The starting design was an antibody Fv directed at archaeal ribonuclease P protein component 1, a subunit of the enzyme that processes precursor tRNA. All structures and binding outcomes described here were predicted by computer, not measured.

Target: MITPHNILRHELIGLKVEIVSSPNKSLVGIKGRVVDETRNMLFIETEKKVVKIPKALAVFLFHLDNCKVKVDGRLLIGRPEERLKKKIKPLYPY

Starting design: VH: EVQLVQSGAEVKEPGSSVKVSCKASGGSFGSIPISWVRQAPGQGLEWMGVIQISTGTTNYAQKFQGRVTITADESTTTVYMELSSLRSDDTALYYCARDLNVLTMSGYLIKILDPWGQGTLVTVSS VL: AIRMTQSPSSLSASVGDRVTITCRASQSVEYYLNWYQQKPGKAPKVLIYGADNLESGVPSRFSGSGSGTDFTLTISRLQPEDFATYYCQQSYSREFSFGGGTKVEIK

Here is the predicted structure of the unmutated complex.
Amino acid sequence: MITPHNILRHELIGLKVEIVSSPNKSLVGIKGRVVDETRNMLFIETEKKVVKIPKALAVFLFHLDNCKVKVDGRLLIGRPEERLKKKIKPLYPY
Amino acid sequence: EVQLVQSGAEVKEPGSSVKVSCKASGGSFGSIPISWVRQAPGQGLEWMGVIQISTGTTNYAQKFQGRVTITADESTTTVYMELSSLRSDDTALYYCARDLNVLTMSGYLIKILDPWGQGTLVTVSS
Amino acid sequence: AIRMTQSPSSLSASVGDRVTITCRASQSVEYYLNWYQQKPGKAPKVLIYGADNLESGVPSRFSGSGSGTDFTLTISRLQPEDFATYYCQQSYSREFSFGGGTKVEIK
Repeated sequence: MITPHNILRHELIGLKVEIVSSPNKSLVGIKGRVVDETRNMLFIETEKKVVKIPKALAVFLFHLDNCKVKVDGRLLIGRPEERLKKKIKPLYPY
Repeated sequence: EVQLVQSGAEVKEPGSSVKVSCKASGGSFGSIPISWVRQAPGQGLEWMGVIQISTGTTNYAQKFQGRVTITADESTTTVYMELSSLRSDDTALYYCARDLNVLTMSGYLIKILDPWGQGTLVTVSS
Repeated sequence: AIRMTQSPSSLSASVGDRVTITCRASQSVEYYLNWYQQKPGKAPKVLIYGADNLESGVPSRFSGSGSGTDFTLTISRLQPEDFATYYCQQSYSREFSFGGGTKVEIK
């Protein structure tokens, strides 16, 4: 099960996602489901088409089972196996 | 795009209870944890508690433990906060807000409150 | 609950001024500290999360710093729209808490 604590180390295919911020304002509001990813790109199937989004150009809001998590796409650079080394501090440290 | 719309103002007598509603739209209801925060006139913000809608799990501030009950109704996409045994110092603007997880660039997972409802004024007459 | 102490409780400043607001926690909250802005008649909105991360759409004149128990919000060149009340909030414990607020007023 994907969680806010493991999302950086997890494959993203199948997740619902929305772009909430970008230096390229035309990307803001794009939403759909992740259908593929590469080191630098996220492919999002919208209602109309699949769009190819540079990870580094967007802040993503991922919809998980029990919560949502906002992630700067620069944290998502790399394929899942490359991201396995990333550490996330716990939400409730004690 | 998520919006939280709260029920209207209420005037209550001491010793009674109030139940304030918060209707969510524009997102998945089951994945939206909701906090309640109040603000007495001219005063600061006071966190009251949170509900995890998908599990029904709640966590209340110690000050309100035993008086506050937060519930959710999935069929109407609405969260409720009930405060019992009202006193005059419970007069306040009551907000609901979504708990949102944000991942910082330095690797911290942070909860923020975003967005907030418009607030519901509860006045407890003396 | 973790007590959050803000200072000053209010201040008067002119457009263009540099404004500094402090927040002290009764115990370490590490970096789990957020700042909110509230304008009269409006709900609060988040400005800074995790001590020093600027929320999307917030002007770069806002900055945050600190860790552990001592935190600072700085507005480098105060603008007319920045006259508001500012709150710090810790999310370190399961029971969140806010500072008492700092009202920034026009001089």

Residues are numbered sequentially along each chain, and binder residues are marked VH or VL. CDR-H3 made most of the contacts. VH N101 and L103 formed backbone hydrogen bonds with K70 in a target strand, VH M105 lay against the target's D72, R74 and L75, and VH G107 bonded to the backbone of target K89. VL Y32 reached the backbone of target P90, and VL E55 formed a salt bridge with target K70.

The first step tried VH P33N + G107E + I110H with VL S93P, and the predicted verdict was an impaired binder. The pose shifted. VH G107's backbone bond to target K89 disappeared, and the glutamate merely grazed target Y92. The starting design remained the current lead.

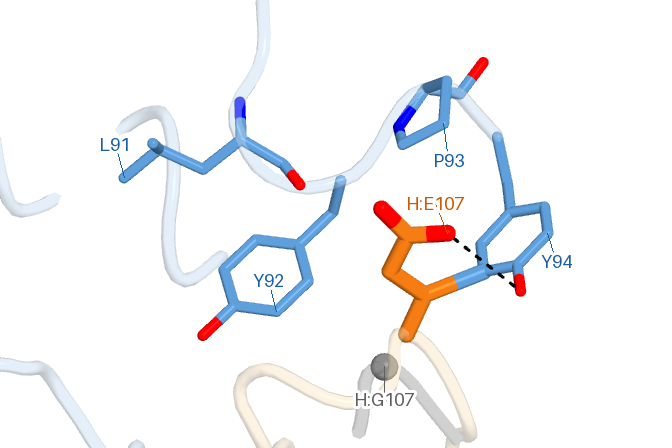
VH G107E near target L91, Y92, P93 and Y94, with the old binder laid onto the new pose (old side chain gray, new one orange, target blue). Only one of the repeated predictions is pictured each time, with dashes for its possible hydrogen bonds; the description keeps to bonds found in a majority of the models.

VH G30K + N101Y + M105L with VL R94Q was predicted to be favorable and became the current lead. VH Y101 still bonded to the target strand and added packing against target P4, C67 and L91. VH L105 kept the methionine's partners, while VL Q94 met target Y92. The broad aromatic ring at VH 101 plausibly helped, though no swap was tested alone.

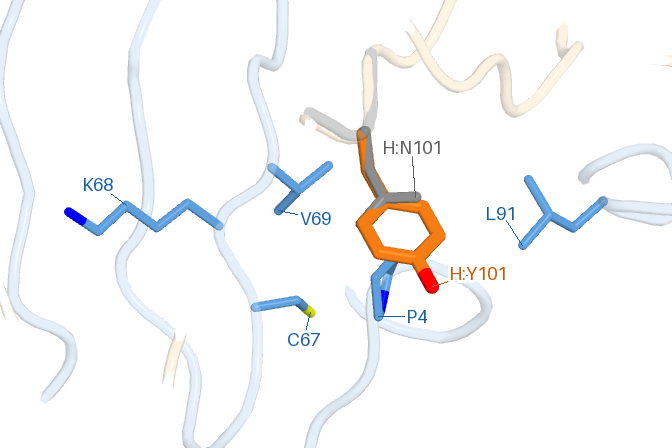
VH N101Y among target P4, C67, K68, V69 and L91.

With VH L103E + L105Y + G107E + Y108S installed, the model predicted a far inferior binder and could not place it reliably. VH L103 had nestled among target L8, V69, V71 and I88. Burying a carboxylate there would probably be costly, although the other three swaps also altered contacting residues.

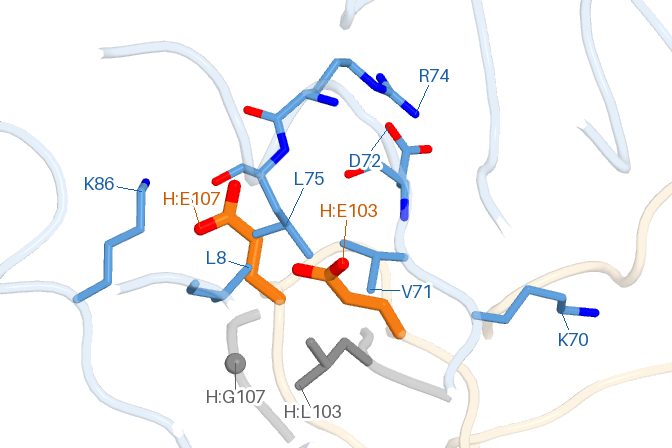
VH L103E + G107E laid onto the earlier pose, with target L8, K70, V71, D72, R74, L75 and K86.

The next change, VH L100I + T104E, was computed to be strongly destabilizing for binding. Leucine in this CDR-H3 position had rested on target K68, whereas isoleucine only brushed it. VH E104, like the threonine, hardly reached target L75. Contacts with target L91 and Y92 were lost too, suggesting a disturbance further along the loop.

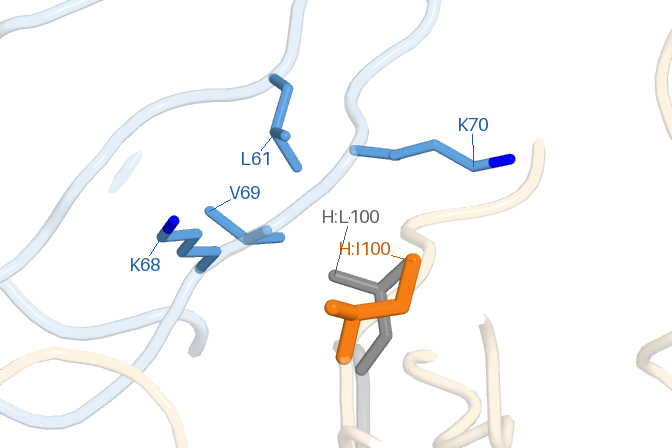
VH L100I beside target L61, K68, V69 and K70.

For VH L105F with VL Y32V + Y92L + F96Y, the predicted verdict was an equivalent binder, so the lead stood. VH F105 held target R74 and L75 but not D72. VL V32 could not make tyrosine's hydrogen bond to target P90, though it and VL L92 packed there. A new backbone bond from VH L109 to target K89 may have offset the losses.

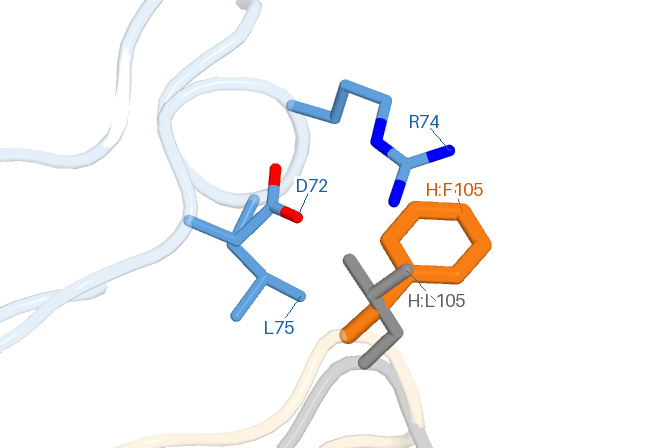
VH L105F beside target D72, R74 and L75.

VH I53T + S54G, in CDR-H2, was favorable in the prediction and was carried forward. Neither new residue steadily touched the target, and the serine's contact with target N66 vanished. VL Y32 gained packing on target P90, but the contacts do not clearly explain the improvement.

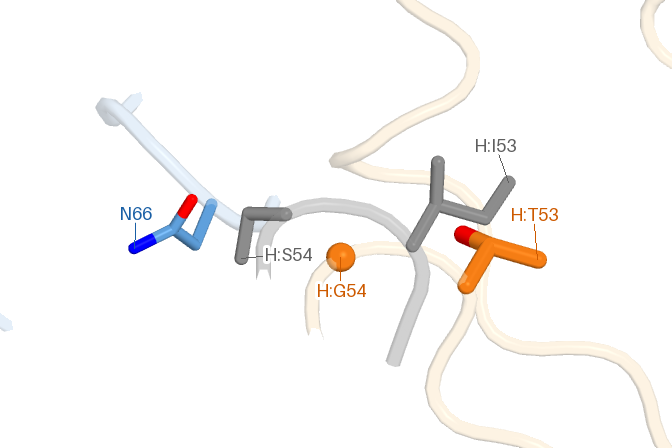
VH I53T + S54G near target N66.

Carrying VH S31Y + Y101G with VL S56D + Y92R, the binder was expected to be far inferior. Glycine at VH 101 kept the backbone bond to target K70 but gave up all packing on target P4, C67, K68, V69 and L91. New contacts from VH Y31 and VL D56 apparently could not compensate.

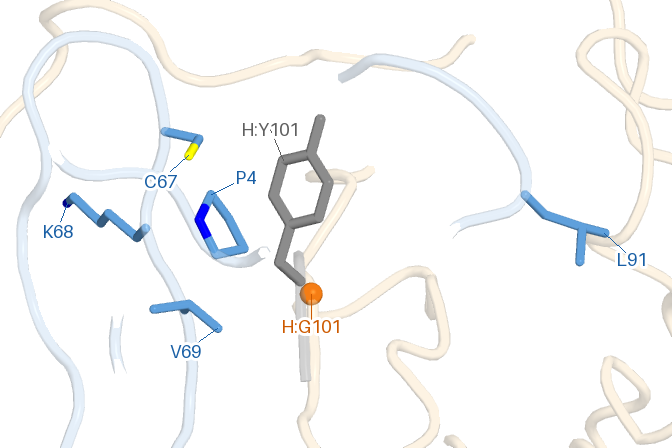
VH Y101G with target P4, C67, K68, V69 and L91.

Swapping in VH L100Y with VL S56D was predicted to destabilize binding severely. The tyrosine packed on target L61 and K70 instead of K68. VL D56, in CDR-L2, gained a hydrogen bond to target S21 and a salt bridge to target K70, showing that added polar contacts do not guarantee a better design.

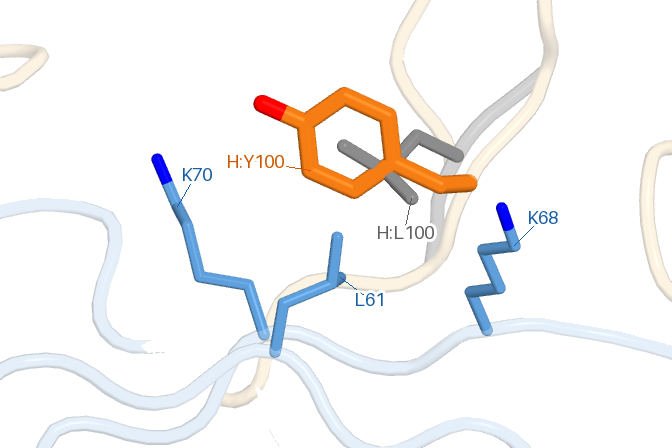
VH L100Y beside target L61, K68 and K70.

VH T104L with VL Q94R was modelled as an impaired binder. Restoring arginine in CDR-L3 removed the packing on target Y92, and two VH contacts with target L91 also lapsed. VH 104 stayed at the fringe of target L75.

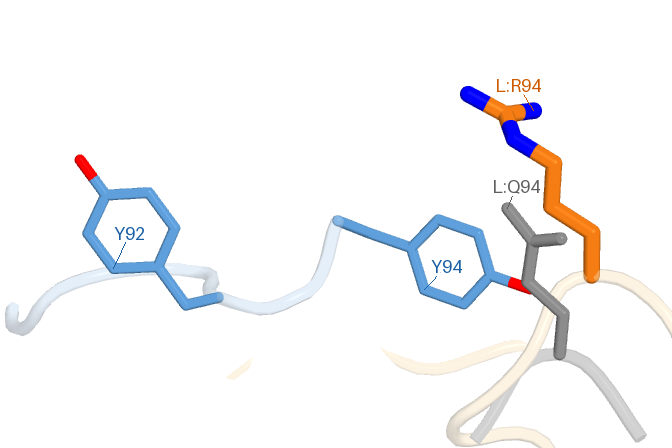
VL Q94R near target Y92 and Y94.

VH K30R + Y101F + I110V with VL Q94T was computed to be highly unfavorable. VH F101 kept most of tyrosine's contacts except target K68, while VL T94 lost hold of target Y92. Other contacts along the target's C-terminal tail went too, so the missing hydroxyl at VH 101 cannot be singled out.

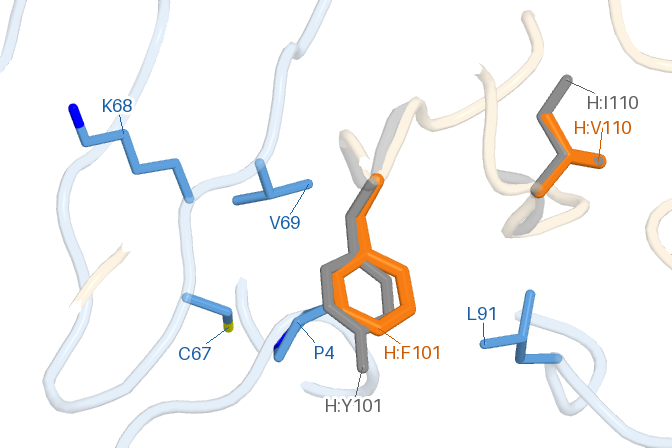
VH Y101F + I110V with target P4, C67, K68, V69 and L91.

With VH L105Q and VL Y32F in place, the prediction was a much inferior binder. The polar glutamine retained only target L75 of leucine's three partners. VL F32, lacking a hydroxyl, lost the hydrogen bond to target P90 and shifted to target L91 and Y92. Since VL V32 had also lacked that bond in a neutral variant, its loss alone seems an insufficient explanation.

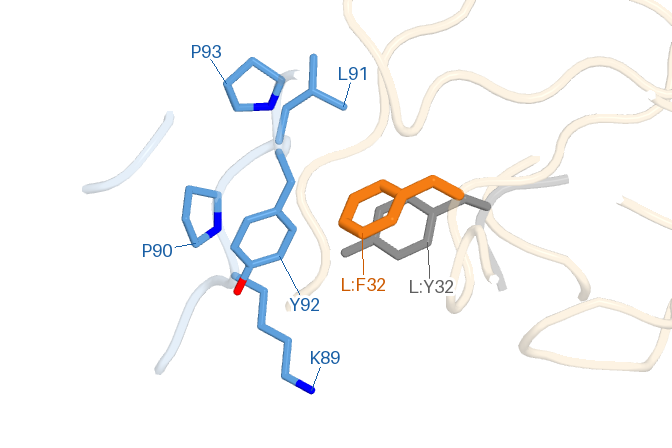
VL Y32F beside target K89, P90, L91, Y92 and P93.

The combination VH S31L + L100D with VL S93L + Q94W was predicted to be strongly destabilizing. VH L31 spread over the target loop from H63 to K68, but VH D100 formed no salt bridge with the nearby lysines and lost leucine's packing. Several contacts with target Y92 and Y94 also disappeared.

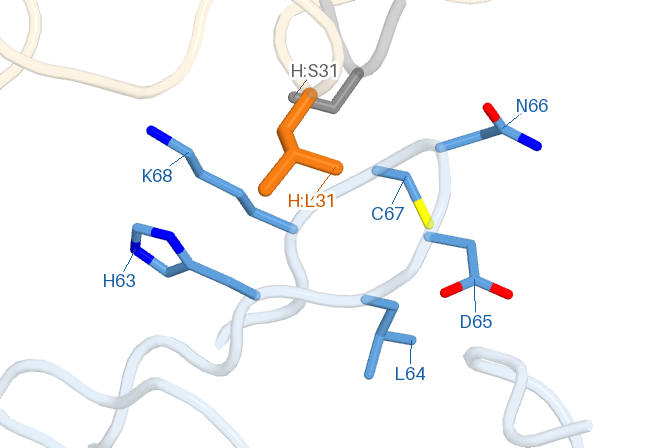
VH S31L against target H63, L64, D65, N66, C67 and K68.

For VH I32D + T104L, the computed verdict was an improved binder, which became the current lead. In CDR-H1, isoleucine had made no steady contact, whereas aspartate formed a salt bridge with target K68. VH E1 paired with the same lysine, and VH S28 bonded to target H63. VH L104 remained marginal, making charge complementarity the likelier cause.

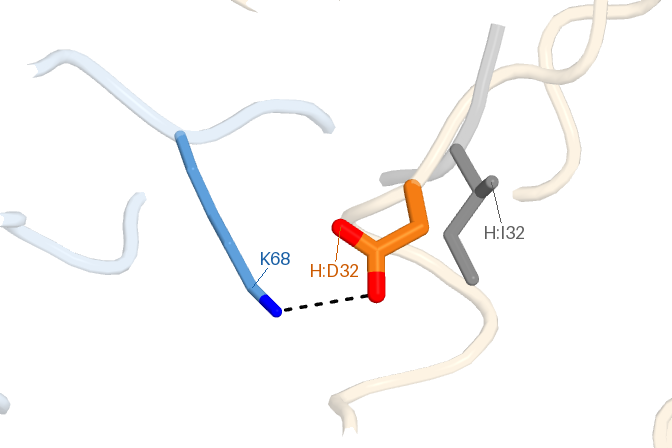
VH I32D beside target K68.

VH S31T + L104Y with VL E55R + Y92R was predicted to be very unfavorable. VH T31 lost serine's hydrogen bonds to the backbone of target L64 and D65, perhaps because its extra methyl crowded the loop. VL E55R broke the salt bridge to target K70, putting a positive charge where a negative one had fitted.

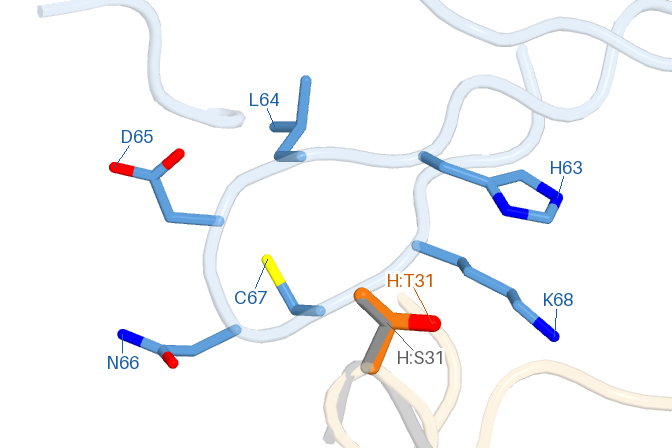
VH S31T against target H63, L64, D65, N66, C67 and K68.

Once VH G27Q + L105V + G107R + L109W was installed, the binder was expected to be far inferior. The shorter VH V105 scarcely reached target L75 and lost target D72 and R74. VH R107 packed on target I88 but brought positive charge to a lysine-rich loop. VH W109 added target L91, while the VH E1 salt bridge was lost.

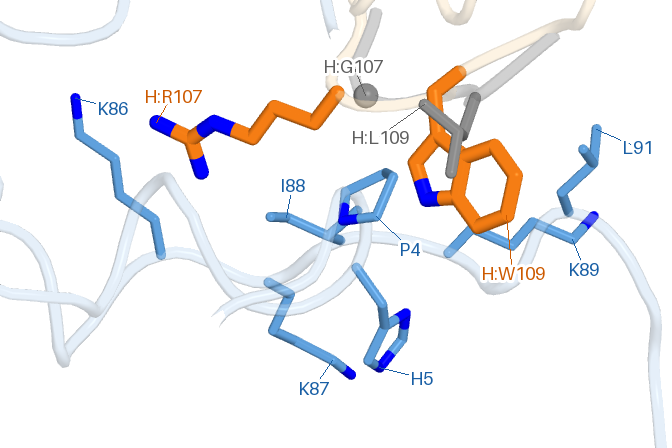
VH G107R + L109W with target P4, H5, K86, K87, I88, K89 and L91.

The change VH G27E + L103Q was modelled as destabilizing for binding. VH Q103 kept leucine's contacts, but probably paid for placing an amide among target L8, V71 and L75. VH E27 gained a salt bridge to target K31, while VH E1 and S28 lost their bonds to target K68 and H63.

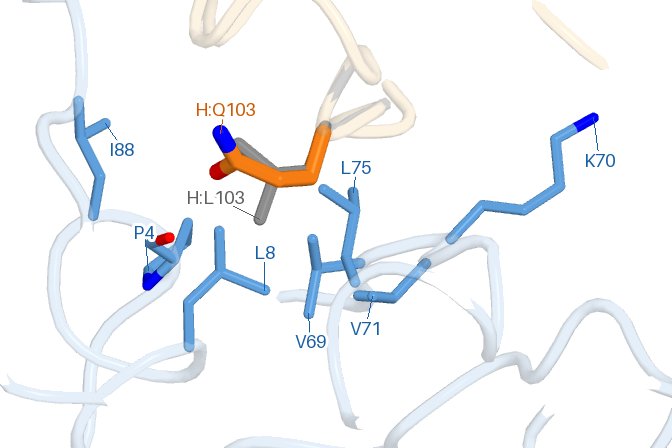
VH L103Q among target P4, L8, V69, K70, V71, L75 and I88.

VH Q52I + D99L + G107L with VL Y92L gave a predicted improvement and became the current lead. VH G107 had by then only skimmed the target. Leucine packed against target K86 and K87, presumably along their hydrocarbon stems, and both it and VH L109 formed backbone bonds with target K89. VH I52 settled on target N66, while VH L99 and VL L92 made no steady contact. Credit could not be divided among the four swaps.

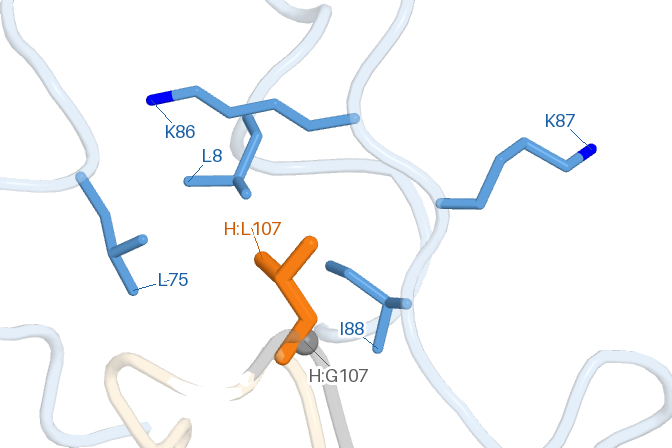
VH G107L with target L8, L75, K86, K87 and I88.

VH K30S + L100W was predicted to be unfavorable. VH 30 remained peripheral, but the tryptophan packed only on target K70, where leucine had covered K68 as well. VH E1 and S31 also lost bonds to target K68, suggesting that the bulky ring disturbed this cluster.

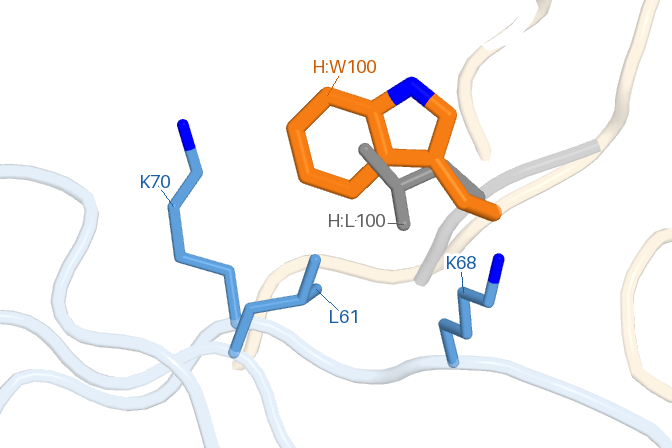
VH L100W beside target L61, K68 and K70.

The best design was therefore the lead from the seventeenth step, predicted to bind far better than the start, with a confidently modelled interface. It carried VH G30K + I32D + Q52I + I53T + S54G + D99L + N101Y + T104L + M105L + G107L and VL Y92L + R94Q.

Final design: VH: EVQLVQSGAEVKEPGSSVKVSCKASGGSFKSDPISWVRQAPGQGLEWMGVIITGTGTTNYAQKFQGRVTITADESTTTVYMELSSLRSDDTALYYCARLLYVLLLSLYLIKILDPWGQGTLVTVSS VL: AIRMTQSPSSLSASVGDRVTITCRASQSVEYYLNWYQQKPGKAPKVLIYGADNLESGVPSRFSGSGSGTDFTLTISRLQPEDFATYYCQQSLSQEFSFGGGTKVEIK

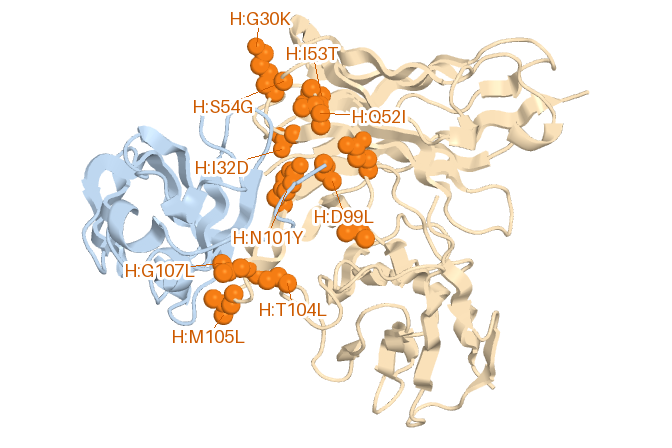
The whole final complex, with the target pale blue, the binder pale orange and side chains that differ from the start as orange spheres.

Against this target, the predictions favored a CDR-H3 that paired its backbone with target K68, K70 and K89 and packed large, mostly nonpolar side chains around them. That meant tyrosine at VH 101 against target P4, C67 and V69, leucine at VH 103 in the hydrophobic patch around target L8 and V71, and leucines at VH 100, 105, 107 and 109. The target's K68 and K70 were well matched by acidic VH D32 and VL E55, with a small serine at VH 31 beside the target loop and VL Y32 near target K89 and P90.

The predictions argued against polar side chains at VH 103, small or polar ones at VH 105, charged ones at VH 107, glycine at VH 101 and charge reversal at VL 55. Every variant that replaced VH L100 or S31 also fared worse. Because swaps always came in groups, these preferences are inferences about each position.